Researcher: The target is an ATP-binding cassette domain-containing protein from Paenibacillus.

Target sequence: MIRLHRVSRSYEGQIRLQADDLLLSTGLTLLVGRNGSGKSTLLRLLATADFPDAGEISYREGSPREQLPLIRSRIGYVPSDVELHEDMTPLRLLKYMCLLKGADPVQADRLLGEFELLDVNRKRIGTLSQGMQQRLAICQALLGSPRYLLLDEPLNYLDSFQRKAVTRILYRHARSCVIVVAAHELSEWNEADQLLWLDEGRPAFYGTPQLWRQTTLRVWQGILPADARTSWKEAYVMVKKPIGNNDLQWRVFGRDCPGPGFEEVGTTIEDAYFIRSRRLE

Starting minibinder: MKKKLSKKAKEIFKKLDKIAKESDLDDEATQKEVKELKKKLEKELAKEGFVLMEGMANIEGKVLFVLLAVLPPKDKDGTYGLNAKPVISSKR

This is the structural model for those sequences.
């Protein structure tokens, strides 16, 4: 677990993070919020890539100021703009890191296989696509079985199949690891164990996705002709898009059904984010 | 600056850097050599309170991926600072 107690961090006189009490437990925490809400600042602090201006962050191993080498040895970290050694190959990079960490070199081959990088494992990293480099960055963060895994937008540059494959791997590691993922694309993280919403540098919600989705507004979906006349009774439109033949698909939020042609659907994490972040209730 | 890396530590770093770039990492003798050199390096660094680090390191206020870096000894109050010194790094 990672515990924050009265933590603050400011840059150039602007408060970027202020968290009074926060306990990050084993499992996957989805970190959500607008750009500039403090997500990357929180991840840097958790990764010991920065220190707070005030307060304390403690790990199972103790305080970073006293135990920094041990704590960092238990951290895997992928920042938003990762730079790998472009002159090495994936295989050489991961194997050498295994040797330095005292881990079995077979981990290198295993991770490359899991992330579907075996066919490029001997190519120069600088020639790989951004999606391949992203997956390799996650591989290096997983070496040595970290206790804490901190990932800033880890699904960037991946196609839909790759995103599902990576999330499946991360959910498996979440059984024994404290994982924090900052993401703006929320639909891929439906099996997260916790959700942390940062609003202007402060925790505005921390809890289960089940509690997160408990909003008083319901979600209604319907397909109507573009010229259909409807009476919208206290409904908020999230999505309205053409689907051909003069029809529109609607996704709306309201306490009651907005009209004929609509049915209630389940509230997603993204729906709840829209409702909460716009203060609709 | 009171403490500097010993000449012996610097020589070990050069050997490790050469292995990282040039040697056959599947060779068992090479793997043993890396483990032995790392142990010798950790022992040599510990004489002056330096700690060996690998992977991500804070260097001059930036987080960089490095193969090896050294964390300076604890300050007078018994605490570590953030910044490490790169020793086996690709120069940029």
């Amino acid at each position: 677990m990672i515990r924050l107690h009265r933590v603050s961090r400011s840059y150039e006189g602007q408060i970027r993070l202020q968290a009074d009490d926060l306990l990050l437990s084993t499992g996957l925490t989805l970190l959500v919020g607008r750009n500039g809400s403090g997500k990357s600042t929180l991840l840097r602090l958790l990764a010991t890539a920065d220190f707070p201006d005030a307060g304390e962050i403690s790990y199972r191993e103790g305080s970073p100021r006293e135990q920094l080498p041990l704590i960092r040895s238990r951290i895997g970290y992928v920042p938003s703009d990762v730079e790998l050694h472009e002159d090495m190959t994936p295989l050489r990079l991961l194997k050498y890191m295994c040797l330095l960490k005292g881990a079995d070199p077979v981990q290198a081959d295993r991770l490359l296989g899991e992330f579907e990088l075996l066919d490029v494992n001997r190519k120069r990293i600088g020639t790989l696509s951004q999606g391949m480099q992203q997956r390799l960055a996650i591989c290096q963060a997983l070496l040595g079985s970290p206790r804490y895994l901190l990932l800033d937008e880890p699904l960037n540059y991946l196609d839909s199949f790759q995103r599902k494959a990576v999330t499946r791997i991360l959910y498996r590691h979440a059984r024994s690891c404290v994982i924090v993922v900052a993401a703006h694309e929320l639909s891929e993280w439906n099996e997260a164990d916790q959700l942390l919403w940062l609003d202007e540098g402060r925790p505005a919600f921390y809890g289960t996705p089940q509690l997160w989705r408990q909003t008083t507004l319901r979600v209604w979906q319907g397909i109507l002709p573009a010229d259909a006349r409807t009476s919208w009774k206290e409904a908020y439109v999230m999505v309205k898009k053409p689907i051909g033949n003069n029809d529109l698909q609607w996704r709306v939020f309201g306490r009651d059904c907005p009209g004929p042609g609509f049915e209630e659907v389940g509230t997603t994490i993204e729906d709840a984010y829209f409702i909460r972040s716009r203060r609709l209730e | 600056m009171k403490k500097k890396l010993s000449k012996k530590a610097k020589e070990i770093f050069k050997k490790l850097d050469k292995i990282a770039k040039e040697s056959d990492l599947d060779d068992e003798a090479t793997q043993k050599e890396v483990k032995e050199l790392k142990k010798k390096l950790e022992k040599e660094l510990a004489k002056e309170g330096f700690v060996l680090m690998e992977g991500m390191a804070n260097i001059e206020g930036k987080v960089l991926f490095v193969l090896l870096a050294v964390l300076p000894p604890k300050d007078k109050d018994g605490t570590y600072g953030l910044n490490a010194k790169p020793v086996i790094s690709s120069k940029r």

Modeller: Every structure and binding effect here is predicted by computation rather than measured in a laboratory.

Researcher: What does A20->V do in the binder's first helix?

Modeller: Predicted affinity decreases, so the starting design remains the template. Valine keeps alanine's backbone hydrogen bond to target R92 and its contact with Y96, and also reaches M88. The contacts don't explain the decline, though a beta-branched side chain may suit the helix less well.

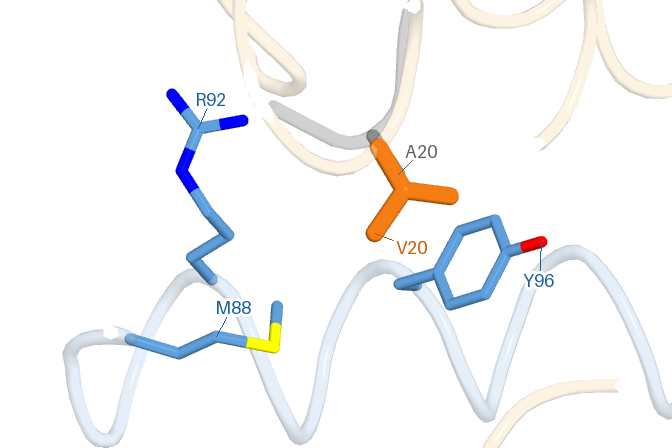
A20->V beside target M88, R92 and Y96, with the old side chain gray, the new one orange and target residues blue. These views use one predicted model apiece and draw its polar contacts as dashes; the discussion ignores those that don't recur across predictions.

Researcher: And N58->V, in the second strand?

Modeller: This edit is predicted to improve binding, and the candidate becomes the template. Asparagine hydrogen-bonds to the backbone of target A49, whereas valine rests against that residue. A compact nonpolar contact seems to suit this alanine better than a polar one.

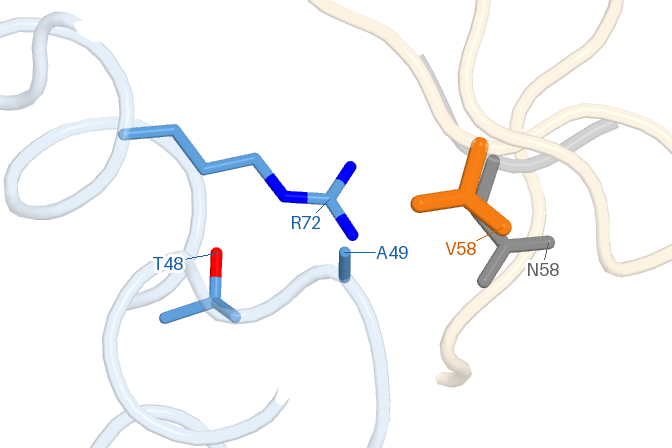
N58->V with target T48, A49 and R72.

Researcher: What about V58->F + L64->G, in the second and third strands?

Modeller: Predicted binding is reduced, so V58 stays. Phenylalanine still meets target A49, while glycine loses leucine's marginal contact with target E83. Binder M56 also leaves target R72, and binder V63 leaves A49. The ring may be too bulky, or glycine may loosen the strand.

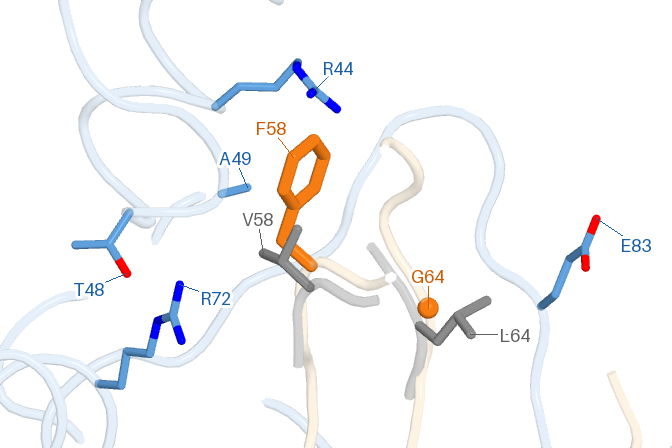
V58->F + L64->G with target A49, R72 and E83.

Researcher: How does I19->Y + S90->V fare, in the first helix and the tail?

Modeller: Predicted affinity decreases sharply, and neither edit is kept. I19 only grazes target R92 and Y96, while tyrosine makes a backbone hydrogen bond to R92. Valine loses serine's faint contact with target H85. Losses elsewhere may matter more, including binder V34 against target Y96 and binder M56 against target R72.

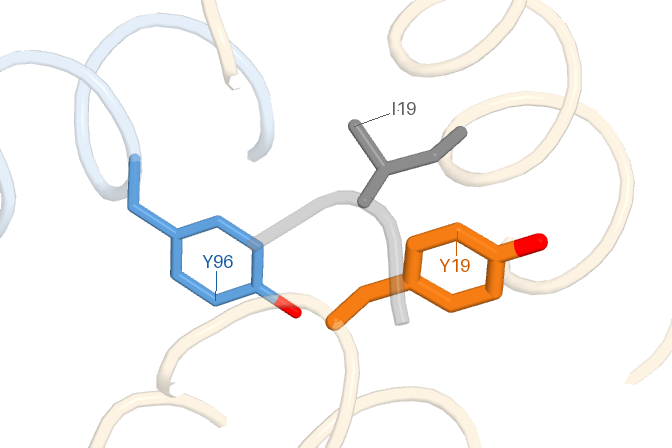
I19->Y beside target Y96.

Researcher: Take L16->V in the first helix with a loop edit: L16->V + L82->T.

Modeller: The pair is predicted to impair binding greatly, so the template stands. Position 16 loses its backbone hydrogen bond to target Y96. Binder L82 lies against target A49, D50 and F51 and makes a backbone hydrogen bond to R72, but the smaller, polar threonine merely brushes F51. Either loss could be responsible.

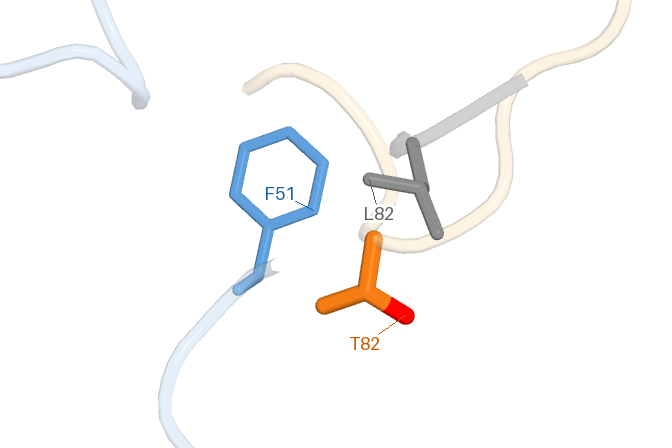
L82->T near target F51, with the old binder overlaid on the new pose.

Researcher: What follows from V51->Y + G55->I, in the first strand and the loop after it?

Modeller: Predicted binding is much reduced, and the candidate is dropped. Tyrosine keeps valine's contact with target P69. Isoleucine meets target Y77, where glycine only skims M97 and Q140. The binder shifts, and its M56 and V63 lose contacts, perhaps because position 55 has little room for a side chain.

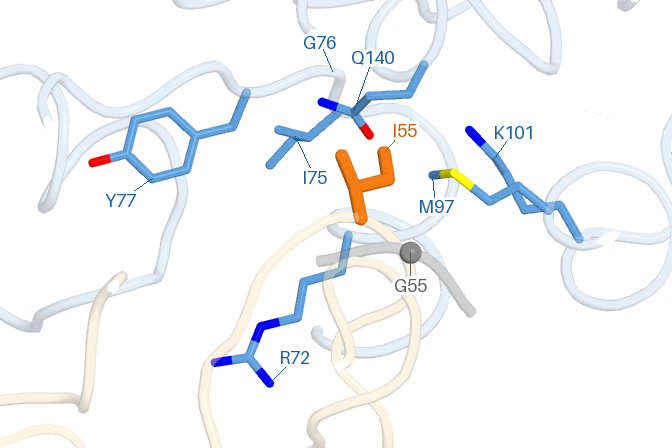
G55->I among target Y77, M97 and Q140.

Researcher: And the loop edits D26->Q + L82->W?

Modeller: There is a large decrease in predicted affinity, so both are discarded. Neutral glutamine gives up aspartate's salt bridge with target K95. Tryptophan retains target F51 but loses leucine's contacts with A49, D50 and R72. Both the missing charge and the oversized ring are plausible causes.

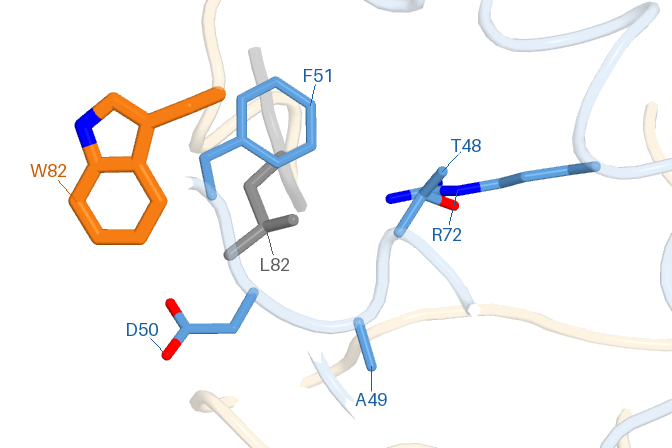
L82->W with target A49, D50, F51 and R72.

Researcher: What does K21->R + M56->F do, in the first helix and second strand?

Modeller: Predicted affinity increases, making this the template. Phenylalanine keeps methionine's contact with target R72 and adds Y77, while binder V63 trades target A49 for P79. Arginine, like lysine, makes only glancing contacts. An aromatic ring plausibly suits arginine and tyrosine neighbours, but its effect isn't separated from that of K21->R.

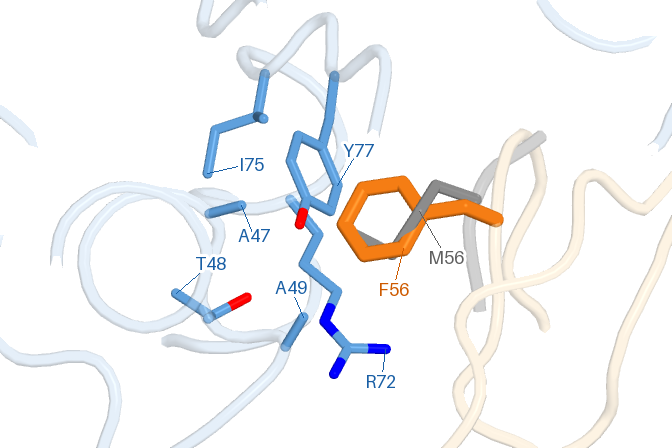
M56->F among target A47, R72, I75 and Y77.

Researcher: Back in the first helix, what about A20->L?

Modeller: Predicted binding is essentially unchanged, and the template keeps alanine. Leucine preserves the contacts with target R92 and Y96 and extends to L99 and L100. However, binder L16 loses its hydrogen bond to Y96, and binder V34 and K38 lose some packing. The gains and losses may cancel.

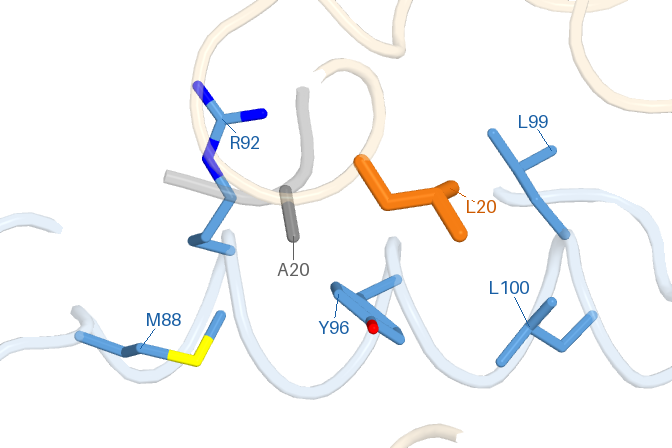
A20->L with target R92, Y96, L99 and L100.

Researcher: How about F65->E + R92->Y, in the binder's third strand and tail?

Modeller: These edits are predicted to impair binding and are left behind. F65 sits against target P79, L84, A137 and Q140. Glutamate keeps L84 and Q140 and adds a backbone hydrogen bond to H85, but its charge may suit this largely nonpolar patch poorly. In the tail, tyrosine exchanges arginine's hydrogen bonding to the backbone of target E83 and L84 for packing against H85 and M88, which could also contribute.

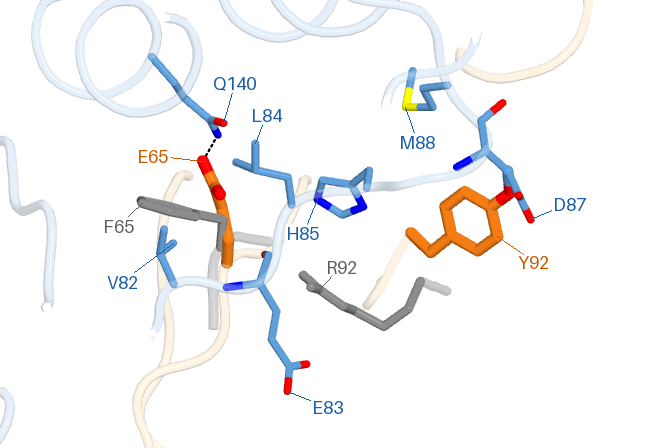
F65->E + R92->Y with target E83, L84, H85, M88 and Q140.

Researcher: And Q31->A + N83->F, in the second helix and a loop?

Modeller: Predicted affinity decreases, leaving the template as it is. Alanine hardly reaches target L99, which glutamine lies against. Phenylalanine finds no stable partner, where asparagine grazes target D50 and F51. Binder V34 and K38 also lose packing, suggesting a less well seated second helix.

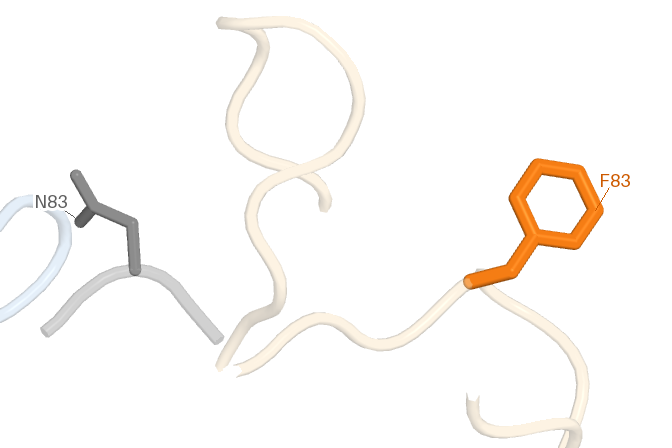
N83->F with the old binder overlaid on the new pose and no target residue close enough to draw.

Researcher: What happens with E54->F, in the first strand?

Modeller: Predicted binding is greatly reduced, so glutamate stays. It contacts target L100, while phenylalanine also reaches R72, M97 and K101. Yet the binder moves, its L16 loses the hydrogen bond to target Y96, and its D26 approaches the like-charged target D109. The local gain may come at the expense of the wider fit.

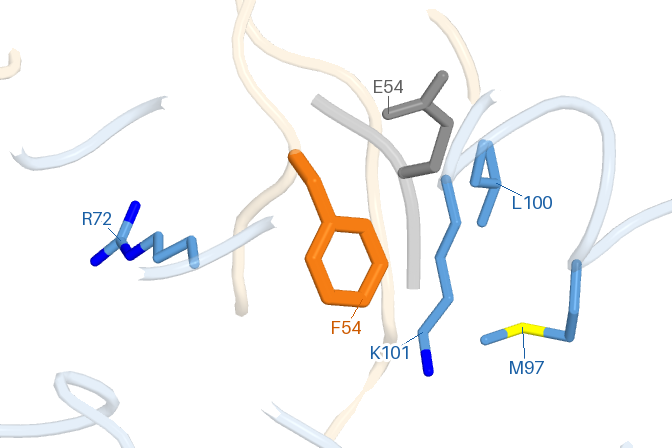
E54->F among target R72, M97, L100 and K101.

Researcher: And L68->M, in the binder's third strand?

Modeller: It is predicted to impair binding severely and isn't retained. Leucine nestles against target L100, whereas methionine only brushes R72. The pose changes, and binder V34, K38 and F65 lose contacts. Leucine's branched shape appears to matter beyond its hydrophobicity.

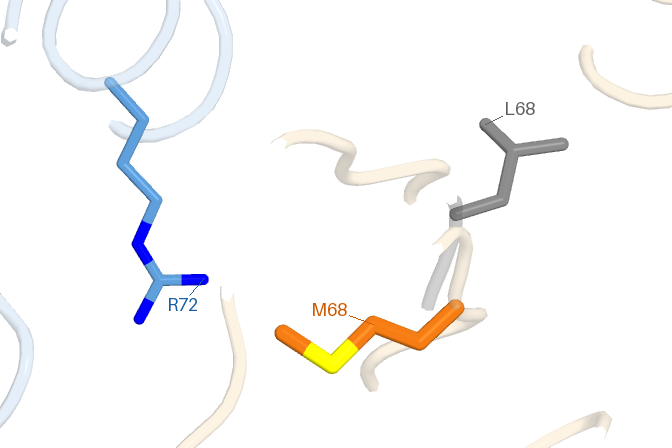
L68->M near target R72, with the old binder overlaid on the new pose.

Researcher: What of K38->Y + L82->F, in the second helix and a loop?

Modeller: Predicted affinity decreases steeply, and the template holds. Tyrosine still touches target L100 but lacks lysine's hydrogen bond to its backbone. Phenylalanine loses leucine's contact with target F51 and finds no lasting replacement. Either edit could account for the decline.

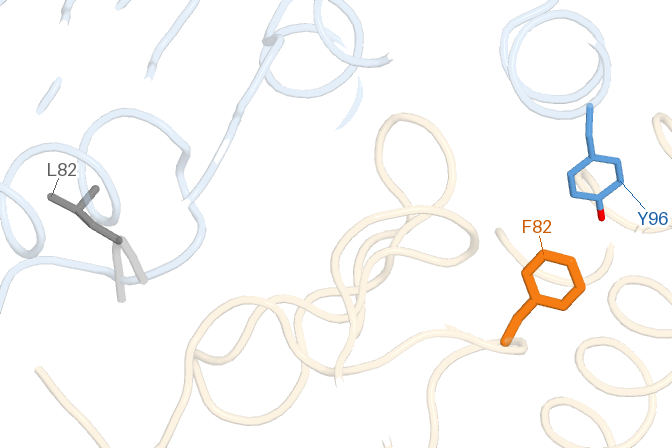
L82->F with target Y96, the old binder overlaid on the new pose.

Researcher: What if two earlier edits come together as A20->L + E54->F?

Modeller: Predicted binding is about unchanged from the template, which stays. Leucine adds target L99 and L100 to alanine's contacts, and phenylalanine adds M97 and K101 to glutamate's. Leucine thus seems to offset the cost of E54->F, possibly through that extra packing, although the binder still shifts and its D26 still nears target D109.

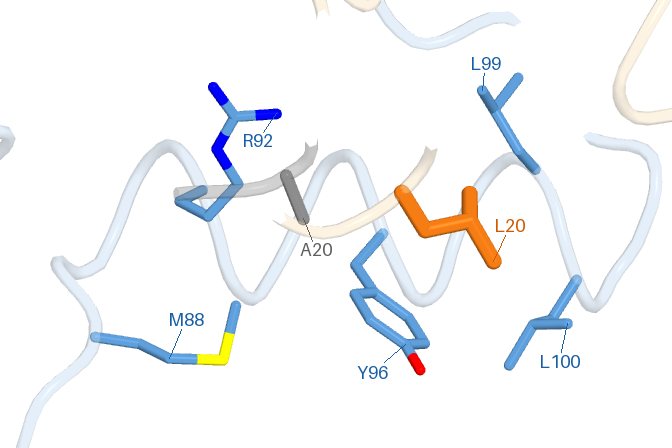
A20->L with target M88, R92, Y96, L99 and L100.

Researcher: How does M53->L + D77->S do, in the first strand and a loop?

Modeller: Predicted binding is improved, and this candidate becomes the template. Leucine keeps methionine's contact with target R72 but not P69, and serine loses aspartate's slight touch on target R65. Binder F56 gains a backbone hydrogen bond to target R72 and packing against I75. Binder K74 now hydrogen-bonds to the backbone of R65 in place of binder Y80. The benefit may lie in this rearrangement, with neither edit isolated as its cause.

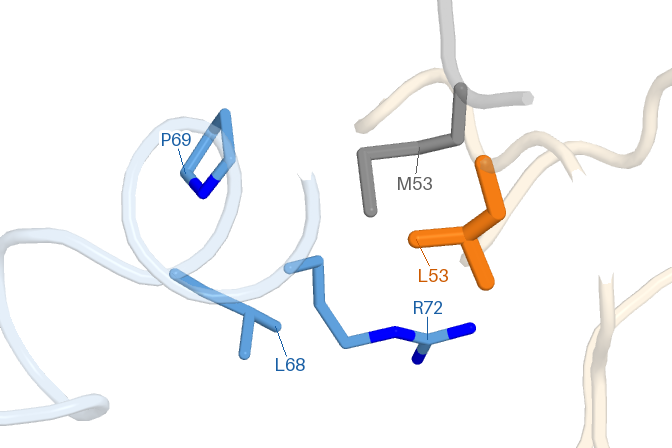
M53->L beside target L68, P69 and R72.

Researcher: And V34->A + L53->F, in the second helix and first strand?

Modeller: Predicted affinity decreases greatly, so neither is adopted. Alanine keeps valine's contact with target L99, but phenylalanine scarcely meets leucine's partner, target R72. Binder F56 and K74 lose their new hydrogen bonds. The ring may unsettle the strands, though the smaller residue at 34 could share the blame.

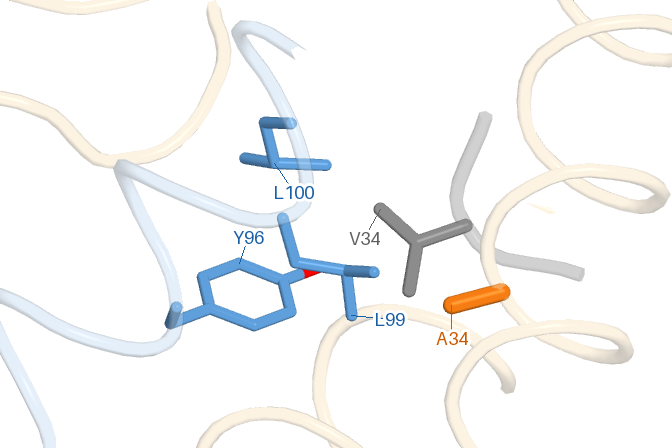
V34->A with target Y96, L99 and L100.

Researcher: Which design is best overall?

Modeller: The one carrying K21->R + M53->L + M56->F + N58->V + D77->S. Its predicted binding is greatly improved over the start, and its interface is modelled with confidence.

Final sequence: MKKKLSKKAKEIFKKLDKIARESDLDDEATQKEVKELKKKLEKELAKEGFVLLEGFAVIEGKVLFVLLAVLPPKDKSGTYGLNAKPVISSKR

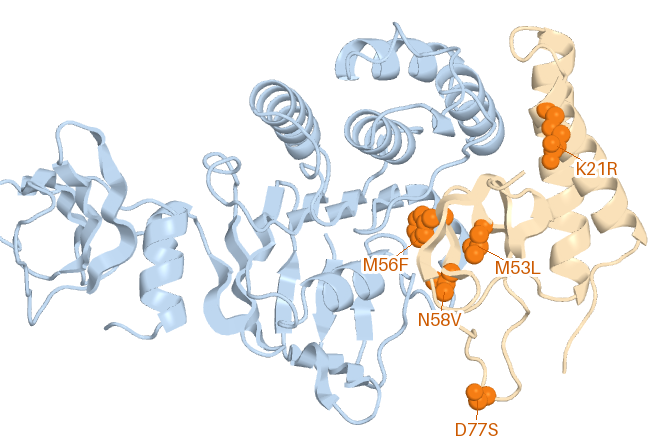
The final complex, with the target pale blue, the binder pale orange and side chains that differ from the start as orange spheres.

Researcher: So what does this target want from a binder?

Modeller: The predictions favor nonpolar strand residues of fitting size and shape. The clearest cases, from single edits, are valine at binder position 58 against target A49 and leucine at 68 against target L100. Paired edits suggest leucine at 53 against target R72, phenylalanine at 56 against target R72 and Y77, phenylalanine at 65 against target P79 and L84, and leucine at loop position 82 near target D50 and F51.

Along the target helix spanning R92 to L100, the favored design keeps backbone hydrogen bonds from binder L16, I19, A20 and S23, and packing from binder L25, Q31 and V34. It also keeps an acid at 26 for target K95 and a lysine at 38 for the backbone of target L100.

The predictions argue against valine at binder position 20, methionine at 68, and phenylalanine at 54 on its own. Less certainly, since these come in pairs, they disfavor charge at 65, replacing L82, and added bulk at 53, 55 or 58. Above all, they favor preserving the overall fit over adding contacts at one spot.